# Mutations in an antibody Fv modelled against a bacterial LSM domain-containing protein

The target was an LSM domain-containing protein from bacteria.

Target sequence: MEESQDAYKKEYRKVTIRTIDGSTILGKVNIGIKDRVSDVFTKADNPFIVLFDAEHKDISGKVLFVNRNNIVWVEPED

Starting Fv, numbered sequentially along each chain: VH: QVQLVQSGAEVKKPGSSVKVSCKASGGSFSKHFYSWVRQAPGQGLEWMGSIILIFGTTNYAQKFQGRVTITADESTSTAYMELSSLRSEDTAVYYCAREEGVAIDHWGQGTLVTVSS VL: DIQMTQSPSSVSASVGDRVTITCRASQGIVKFVNWYQQKPGKAPKLLIYAASNLQSGVPSRFSGSGSGTDFTLTISSLQPEDFATYYCQQVDIPLTFGQGTKVEIK

Modelled complex:
């Protein structure tokens, strides 16, 4: 049914992430149908967060998998 | 509302140690990074190390590895930096600094440590 | 380690002048550069965070720009209270600062 394909949502939000090794990474998280960026970090079972279009040092435009347990903080961009 | 108040100036002999305190008020102590940055007379700013209180981990600049110890006491909301085996080139103002997001938004008043023979 | 190189080392300027300070990183750092102002005998004060964001309580004559390796701090119309030393800083551990730029009265 074509209607079920229209139910899939990609909604990206920019975030800045600080990791326990002192790195700072800019990227986008797909919140899908969630209302808040925080839900991506607090409510998923996957131990990794997927960052799209990630930028760190000389790296840009990459997809990064970041272990939740190594995140010190996340700052959403308005 | 956030204040960082450091201990007073000290005069030390070469080979001794110094421990500088930094008492934080007006915020949640345990949820921040505290960094120590020093400034020799007429010189720029030099990072020494940081403590990440929520994880209980420390990071030290390689130059100070083995000589610096950064600790904290949550019951008094106080961070400490101890530098051992002091030399005359360690004469500097030592700042504690609180990180908020990606920047240091609050600095202590600084503590002058003079190392003289 | 990321080295931050500031230029110029000093600027001699008059009240009302436009002052531009540059900072170059030894490798790309996205937009994660902060700018601090320091007056003699005082602790540094945050002016700009993440390249272009003005810290609360900082006058709008201060602005920042840049990304990647090249960053600028601009003072659009220098005021008497702006005579100070300015430092750029990159945010990854180990934290590193530029060597400073002293802005002084002509």

All structures and binding effects described here were predicted by computation, not measured.

## CDR-H3 and CDR-L3

The first variant combined heavy-chain G101L with light-chain I93F. In the starting design, which served as the initial reference, Gly101 only grazed target Trp73 and Glu75, while Ile93 lay against target Gly22 and shared a backbone hydrogen bond with it. The variant scored below the reference and was not kept. It gave no reliable binding pose, and the loss could not be assigned to either mutation.

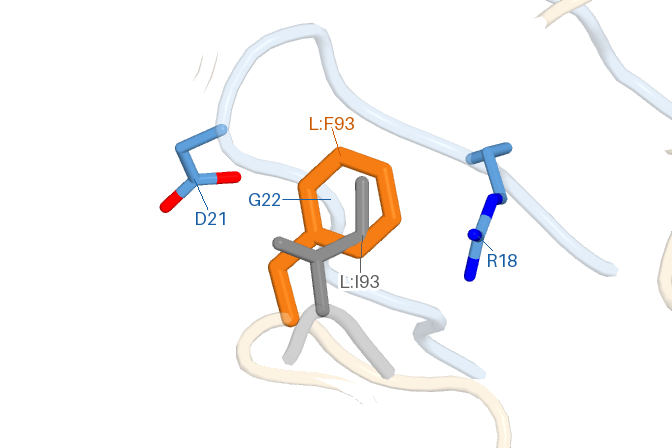
Light-chain I93F near target Arg18, Asp21 and Gly22, with the old side chain in gray, the new one in orange and target residues in blue. The close-ups each come from a single predicted structure, whose polar contacts are dashed; the text counts only contacts that most of the models share.

Light-chain D92G removed a side chain that rested on target Ser23 and hydrogen-bonded to target His56 and to both the backbone and side chain of Thr24. The modelled interaction became much weaker. The variant could not be placed with confidence, but glycine has no side-chain acceptors, so loss of this polar network was a likely cause.

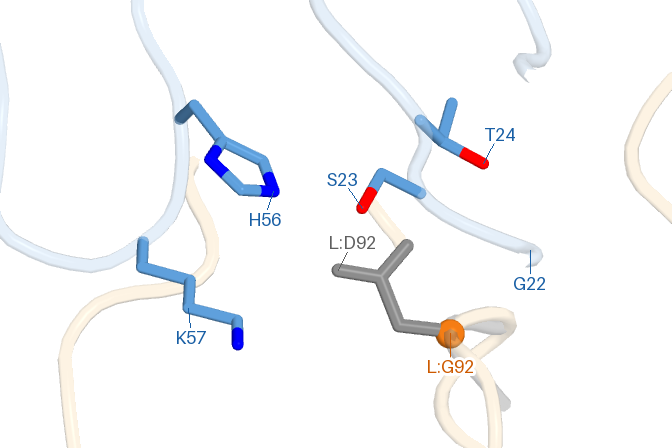
Light-chain D92G, overlaid on the reference pose beside target Ser23, Thr24 and His56.

Heavy-chain V102G changed a CDR-H3 residue that sat against target Trp73. This mutation was predicted to destabilize the complex severely, and no dependable pose emerged. The branched valine side chain probably supplied hydrophobic cover for the indole ring that glycine could not.

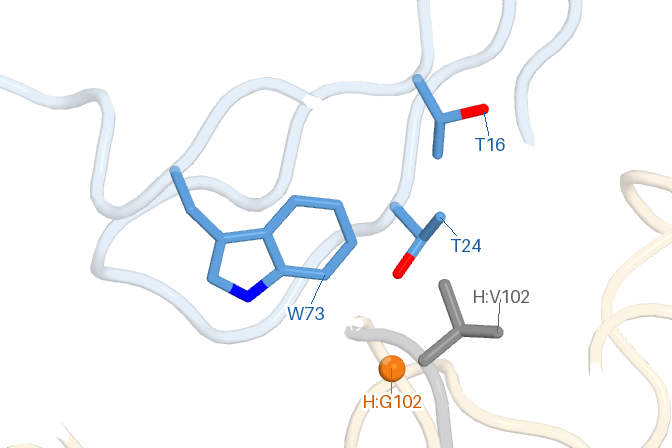
Heavy-chain V102G with target Thr16, Thr24 and Trp73.

## Around target Ile20, Val72 and Trp73

Heavy-chain I52Y was paired with light-chain K31F. Both original residues made only glancing contact with the target, Ile52 at Ile20 and Val72, and Lys31 at Leu26 and Glu77. The pair scored far below the reference. With no trustworthy pose, the cause remained open: either ring may have been too bulky, or the positive charge near Glu77 may have been useful.

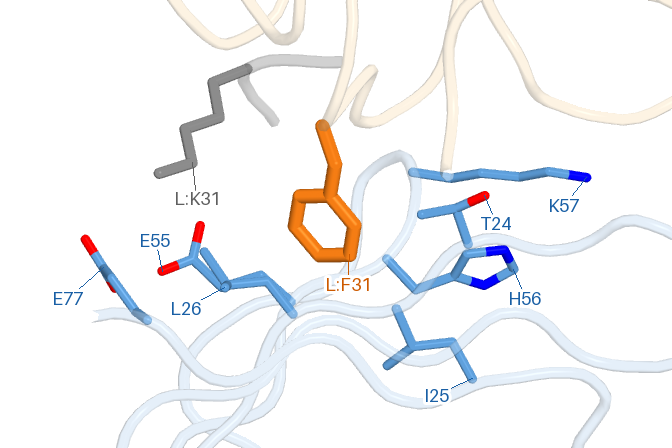
Light-chain K31F, overlaid on the reference pose near target Leu26, Glu55 and Glu77.

The next variant carried heavy-chain I52L and G101L, at positions that had only brushed target Ile20 and Val72, and target Trp73 and Glu75, respectively. The modelled interaction grew stronger, and this variant became the reference. Leu52 now fitted against Ile20 and Val72, and Leu101 against Trp73, while heavy-chain Phe33 shifted from target Arg18 and Val72 toward Ile20. Closer filling of two hydrophobic sites probably explained the gain, although neither mutation was tested alone. G101L had also been in the first variant, so its presence did not by itself decide the outcome.

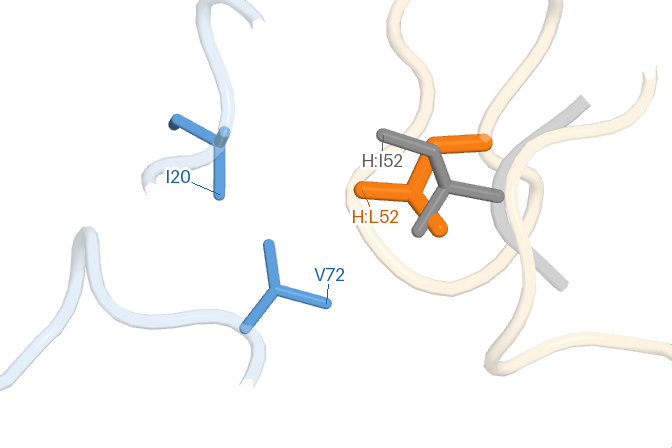
Heavy-chain I52L beside target Ile20 and Val72.

## CDR-L1 and the adjoining loops

Light-chain V30Y replaced a small side chain in contact with target Glu55 and His56. The variant scored far below the new reference. Its binding geometry was uncertain, but a phenol ring may have been difficult to fit in the space that valine had occupied.

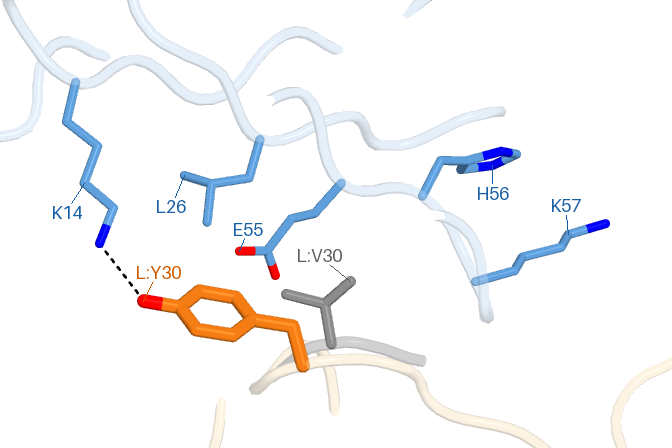
Light-chain V30Y among target Leu26, Glu55, His56 and Lys57.

Light-chain G28E added a side chain to a glycine whose backbone hydrogen-bonded to target Asp58. A large destabilization was predicted, with no well-defined pose. Glutamate would have brought a negative charge close to that aspartate, and it may also have disfavored a loop conformation open to glycine.

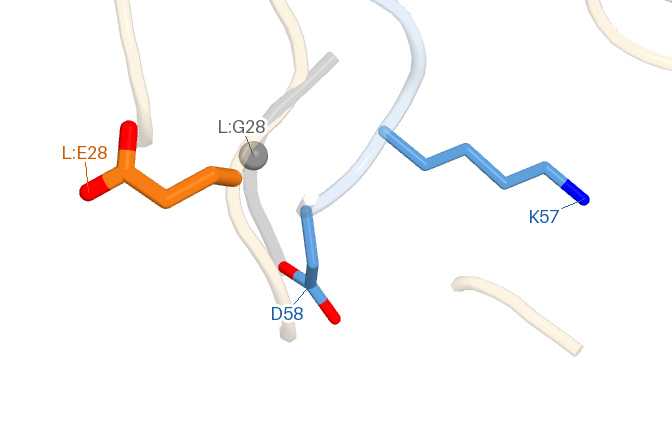
Light-chain G28E next to target Lys57 and Asp58.

Light-chain F32W enlarged an aromatic residue lying across the target's strand residues Thr16, Thr24 and Leu26. The mutation was predicted to stabilize the complex and was carried forward. Trp32 retained the contacts with the two threonines but not with Leu26, and light-chain Asp92 recovered a hydrogen bond to Thr24 seen in the starting design. The broader indole may have covered the threonines better and helped to seat the neighboring CDR-L3.

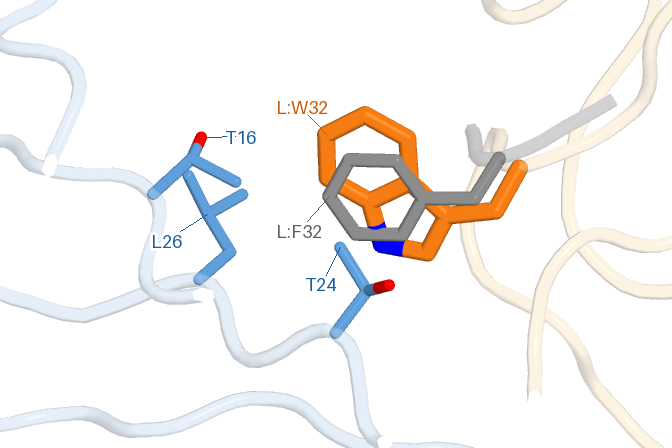
Light-chain F32W over target Thr16, Thr24 and Leu26.

Heavy-chain L101Q was then combined with light-chain G28L. Leu101 had rested on target Trp73, and Gly28 had provided the backbone hydrogen bond to target Asp58. The modelled interaction weakened greatly. Gln101 stayed on Trp73 and even added a hydrogen bond to target Glu75, but Leu28 lost the bond to Asp58 and merely skimmed that residue and Lys57. Light-chain Asp92 also gave up its hydrogen bond to target His56 and came against Lys57. Because both replacements of Gly28 occurred in much poorer variants, disturbance of CDR-L1 was a plausible cause, though a cost from Gln101 could not be excluded.

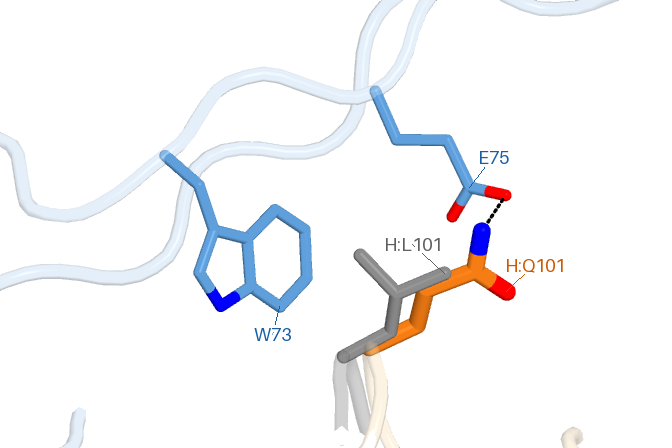
Heavy-chain L101Q with target Trp73 and Glu75.

## Along the target's Arg18 to Thr24 segment

Heavy-chain F33L exchanged a ring that, in the current reference, contacted target Ile20 and Val72. The variant scored far below the reference and yielded no credible pose. As leucine is also nonpolar, the result suggested that this site depended on the size or flat shape of phenylalanine as well as its hydrophobicity.

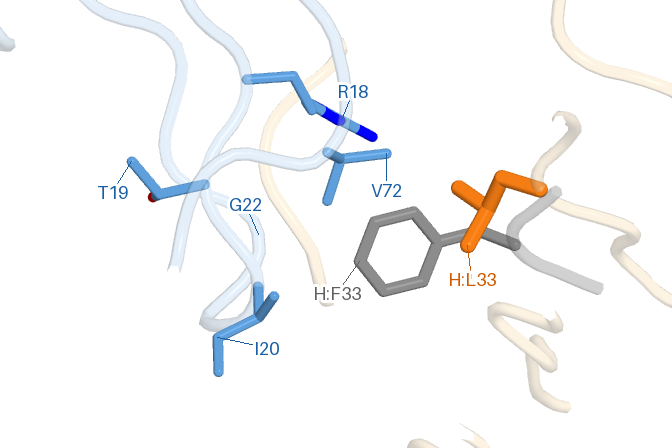
Heavy-chain F33L near target Arg18, Ile20 and Val72.

Light-chain D92N converted a carboxylate to an amide of nearly the same size. By this stage Asp92 formed a salt bridge with target Arg18, in addition to its contact with Ser23 and its hydrogen bonds to Thr24 and His56. The mutation was predicted to destabilize the complex strongly. No new contacts could be assigned reliably, but together with D92G the result pointed to a need for the negative charge and the paired acceptor oxygens of aspartate.

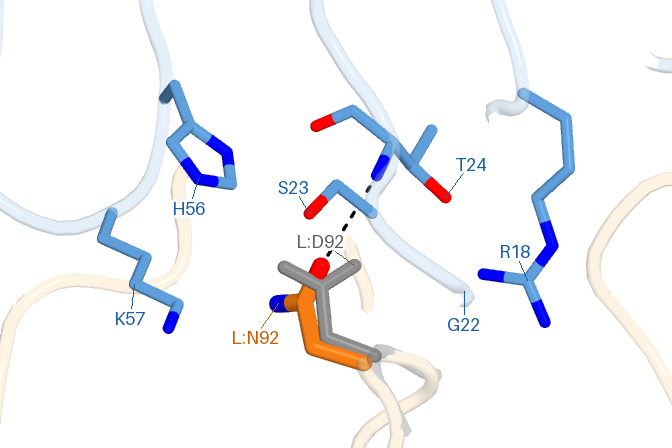
Light-chain D92N with target Arg18, Ser23, Thr24 and His56.

Heavy-chain K31R and I54A were introduced together with light-chain V33L and I93F. Heavy-chain Lys31 had only grazed target Val72, Ile54 and Val33 had no persistent target contact, and Ile93 lay on target Gly22 with a backbone hydrogen bond. The variant scored above the reference and replaced it, so all four mutations were retained.

Phe93 kept both interactions with Gly22 and extended over target Asp21, whereas Arg31 remained marginal and Ala54 and Leu33 still made no steady contact. Elsewhere, heavy-chain Phe55 gained contact with target Ile71, and heavy-chain Asn59 formed a hydrogen bond to the backbone of target Ile20. Fuller coverage of the loop around Ile20 and Asp21 may have been responsible. No single mutation could be credited, particularly as I93F had earlier appeared in a lower-scoring pair.

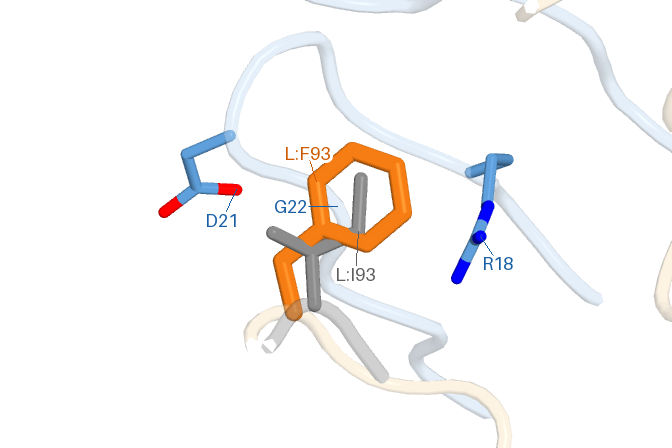
Light-chain I93F beside target Arg18, Asp21 and Gly22.

Heavy-chain T57G and N59T altered two CDR-H2 residues facing target Ile20, which Thr57 touched lightly and Asn59 held by a hydrogen bond to its backbone. The modelled interaction became weaker. Neither new residue maintained contact with the target, and heavy-chain Phe55 lost its contact with target Ile71. Threonine was probably too short to replace the asparagine hydrogen bond, and the glycine may have loosened the loop.

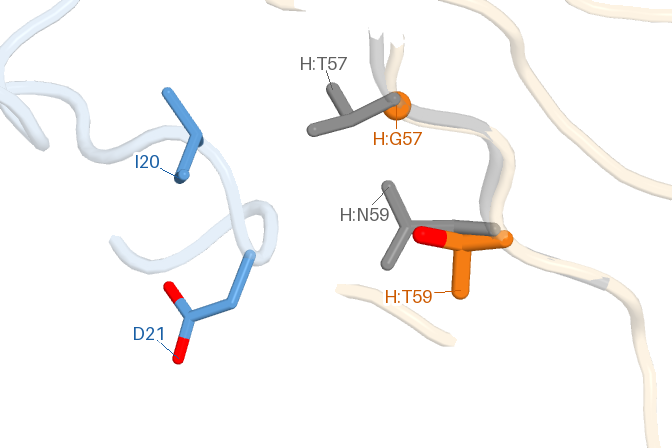
Heavy-chain N59T and T57G near target Ile20 and Asp21.

Heavy-chain N59D and E99R changed the charge at two polar contacts, the hydrogen bond from Asn59 to the target Ile20 backbone and the salt bridge from Glu99 to target Arg18. This combination scored far below the reference, and its pose could not be established. Arg99 would be expected to repel Arg18, while aspartate lacks the amide donor of asparagine. Either effect could have contributed.

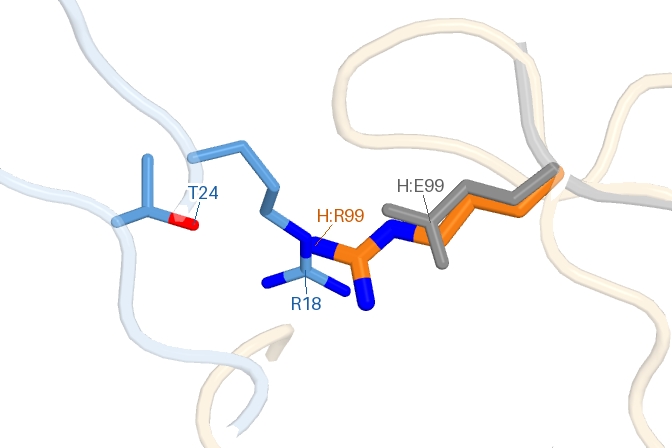
Heavy-chain E99R, overlaid on the reference pose with target Arg18 and Thr24.

## Around target Glu55 to Asp58

Light-chain F93E put an acidic side chain in place of the residue that covered target Asp21 and Gly22 and bonded to the Gly22 backbone. The complex was predicted to be much less stable. Glu93 instead engaged target Lys57 in a salt bridge, leaving Asp21 and Gly22 behind. Although light-chain Val30 gained contact with target His56, the salt bridge from light-chain Asp92 to target Arg18 disappeared, as did the contacts of heavy-chain Phe55 with target Ile71 and light-chain Ile2 with Lys57. The new ion pair apparently did not compensate for the interactions it displaced.

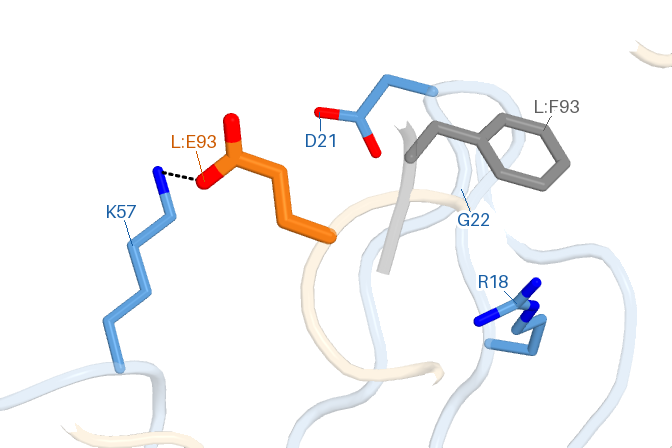
Light-chain F93E with target Arg18, Asp21, Gly22 and Lys57.

Light-chain V30R introduced a positive charge where valine had leaned on target Glu55. The variant scored below the reference. Arg30 formed no salt bridge with Glu55 and lay against target Leu26 instead. The light chain also lost the Gly28 hydrogen bond to target Asp58, the Trp32 contact with target Thr24 and the Ile2 contact with target Lys57. As with tyrosine, a large side chain here seemed hard to accommodate, even with an opposite charge nearby.

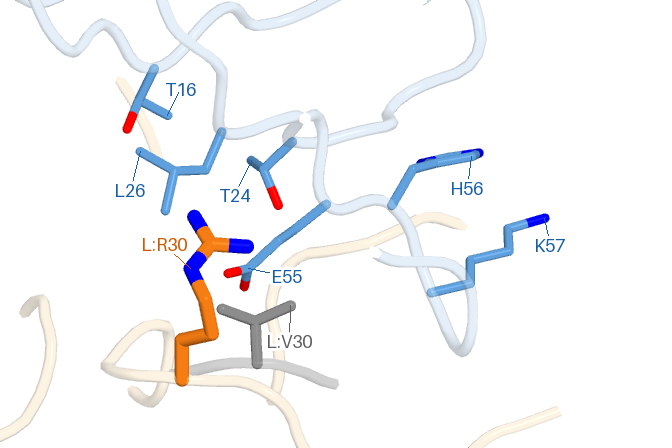
Light-chain V30R among target Thr24, Leu26, Glu55 and Lys57.

Heavy-chain L101F accompanied light-chain D92H. Leu101 had contacted target Trp73, and Asp92 had engaged target Arg18, Ser23, Thr24 and His56. The pair was predicted to destabilize the complex. Phe101 spanned Trp73 and target Glu75. His92 lay against Ser23 and target Lys57 and kept the hydrogen bond to the Thr24 backbone, but lacked the salt bridge and the bonds to the Thr24 and His56 side chains. Loss of the carboxylate was the likelier cause, in line with the other mutations at position 92, although the effect of Phe101 was not isolated.

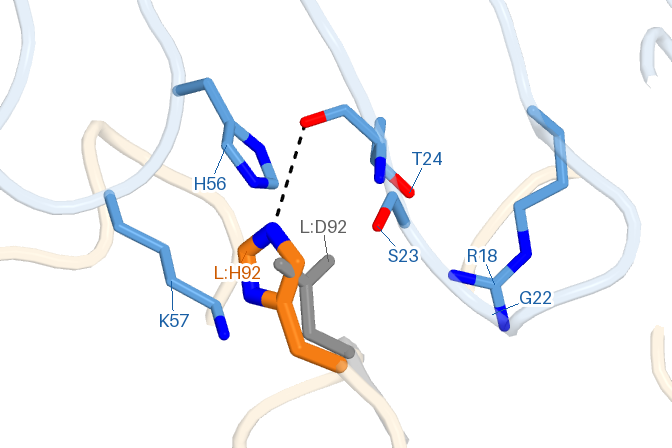
Light-chain D92H beside target Arg18, Ser23, Thr24, His56 and Lys57.

## CDR-H1 and CDR-H2 at target Ile20

Heavy-chain F33H and N59F replaced the ring lying on target Ile20 and Val72 and the amide bonded to the Ile20 backbone. The modelled interaction was far weaker, and no reliable arrangement of the complex was obtained. The pair put a more polar ring at a hydrophobic contact and a nonpolar ring at a hydrogen-bonding site, so both mutations may have been poorly matched to their surroundings.

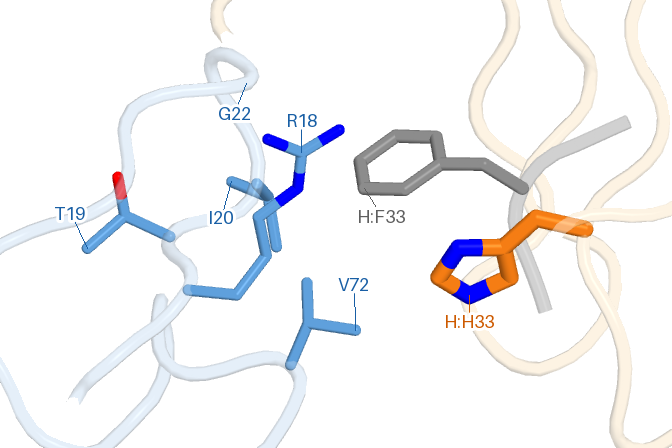
Heavy-chain F33H near target Arg18, Ile20 and Val72.

## The whole interface

The best design was the variant that added K31R, I54A, V33L and I93F to the earlier retained mutations. In total it carried heavy-chain K31R, I52L, I54A and G101L, and light-chain F32W, V33L and I93F. It scored far above the starting design, and its interface was predicted with moderate confidence.

Final Fv: VH: QVQLVQSGAEVKKPGSSVKVSCKASGGSFSRHFYSWVRQAPGQGLEWMGSILLAFGTTNYAQKFQGRVTITADESTSTAYMELSSLRSEDTAVYYCAREELVAIDHWGQGTLVTVSS VL: DIQMTQSPSSVSASVGDRVTITCRASQGIVKWLNWYQQKPGKAPKLLIYAASNLQSGVPSRFSGSGSGTDFTLTISSLQPEDFATYYCQQVDFPLTFGQGTKVEIK

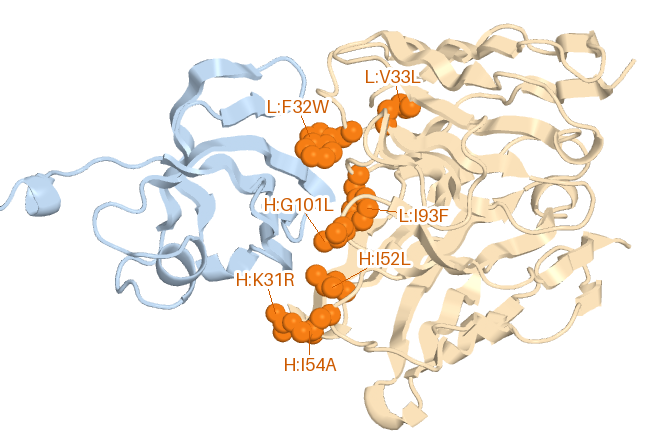
The final complex, with the target in pale blue, the binder in pale orange and side chains that differ from the start as orange spheres.

On the heavy chain, the predictions favored hydrophobic cover for target Ile20, Ile71, Val72 and Trp73, supplied by phenylalanines at positions 33 and 55, leucines at 52 and 101, and valine at 102. On the light chain, they favored tryptophan at 32 over target Thr16 and Thr24, and phenylalanine at 93 over target Asp21 and Gly22. The two leucines and Phe93 were gained only in combinations, so their individual value was less certain.

The favored polar contacts centered on target Arg18, which paired with heavy-chain Glu99 and light-chain Asp92 and hydrogen-bonded to the backbone of light-chain Val91. Asp92 also held target Thr24 and His56, and every variant that replaced it scored lower. Heavy-chain Asn59 at the target Ile20 backbone and light-chain Gly28 at target Asp58 supplied further hydrogen bonds.

The predictions argued against removing either acidic partner of Arg18, shrinking heavy-chain Phe33 or Val102, or enlarging light-chain Gly28 or Val30. They also disfavored variants that gained a polar contact with target Lys57 or Glu75 while giving up existing hydrogen bonds.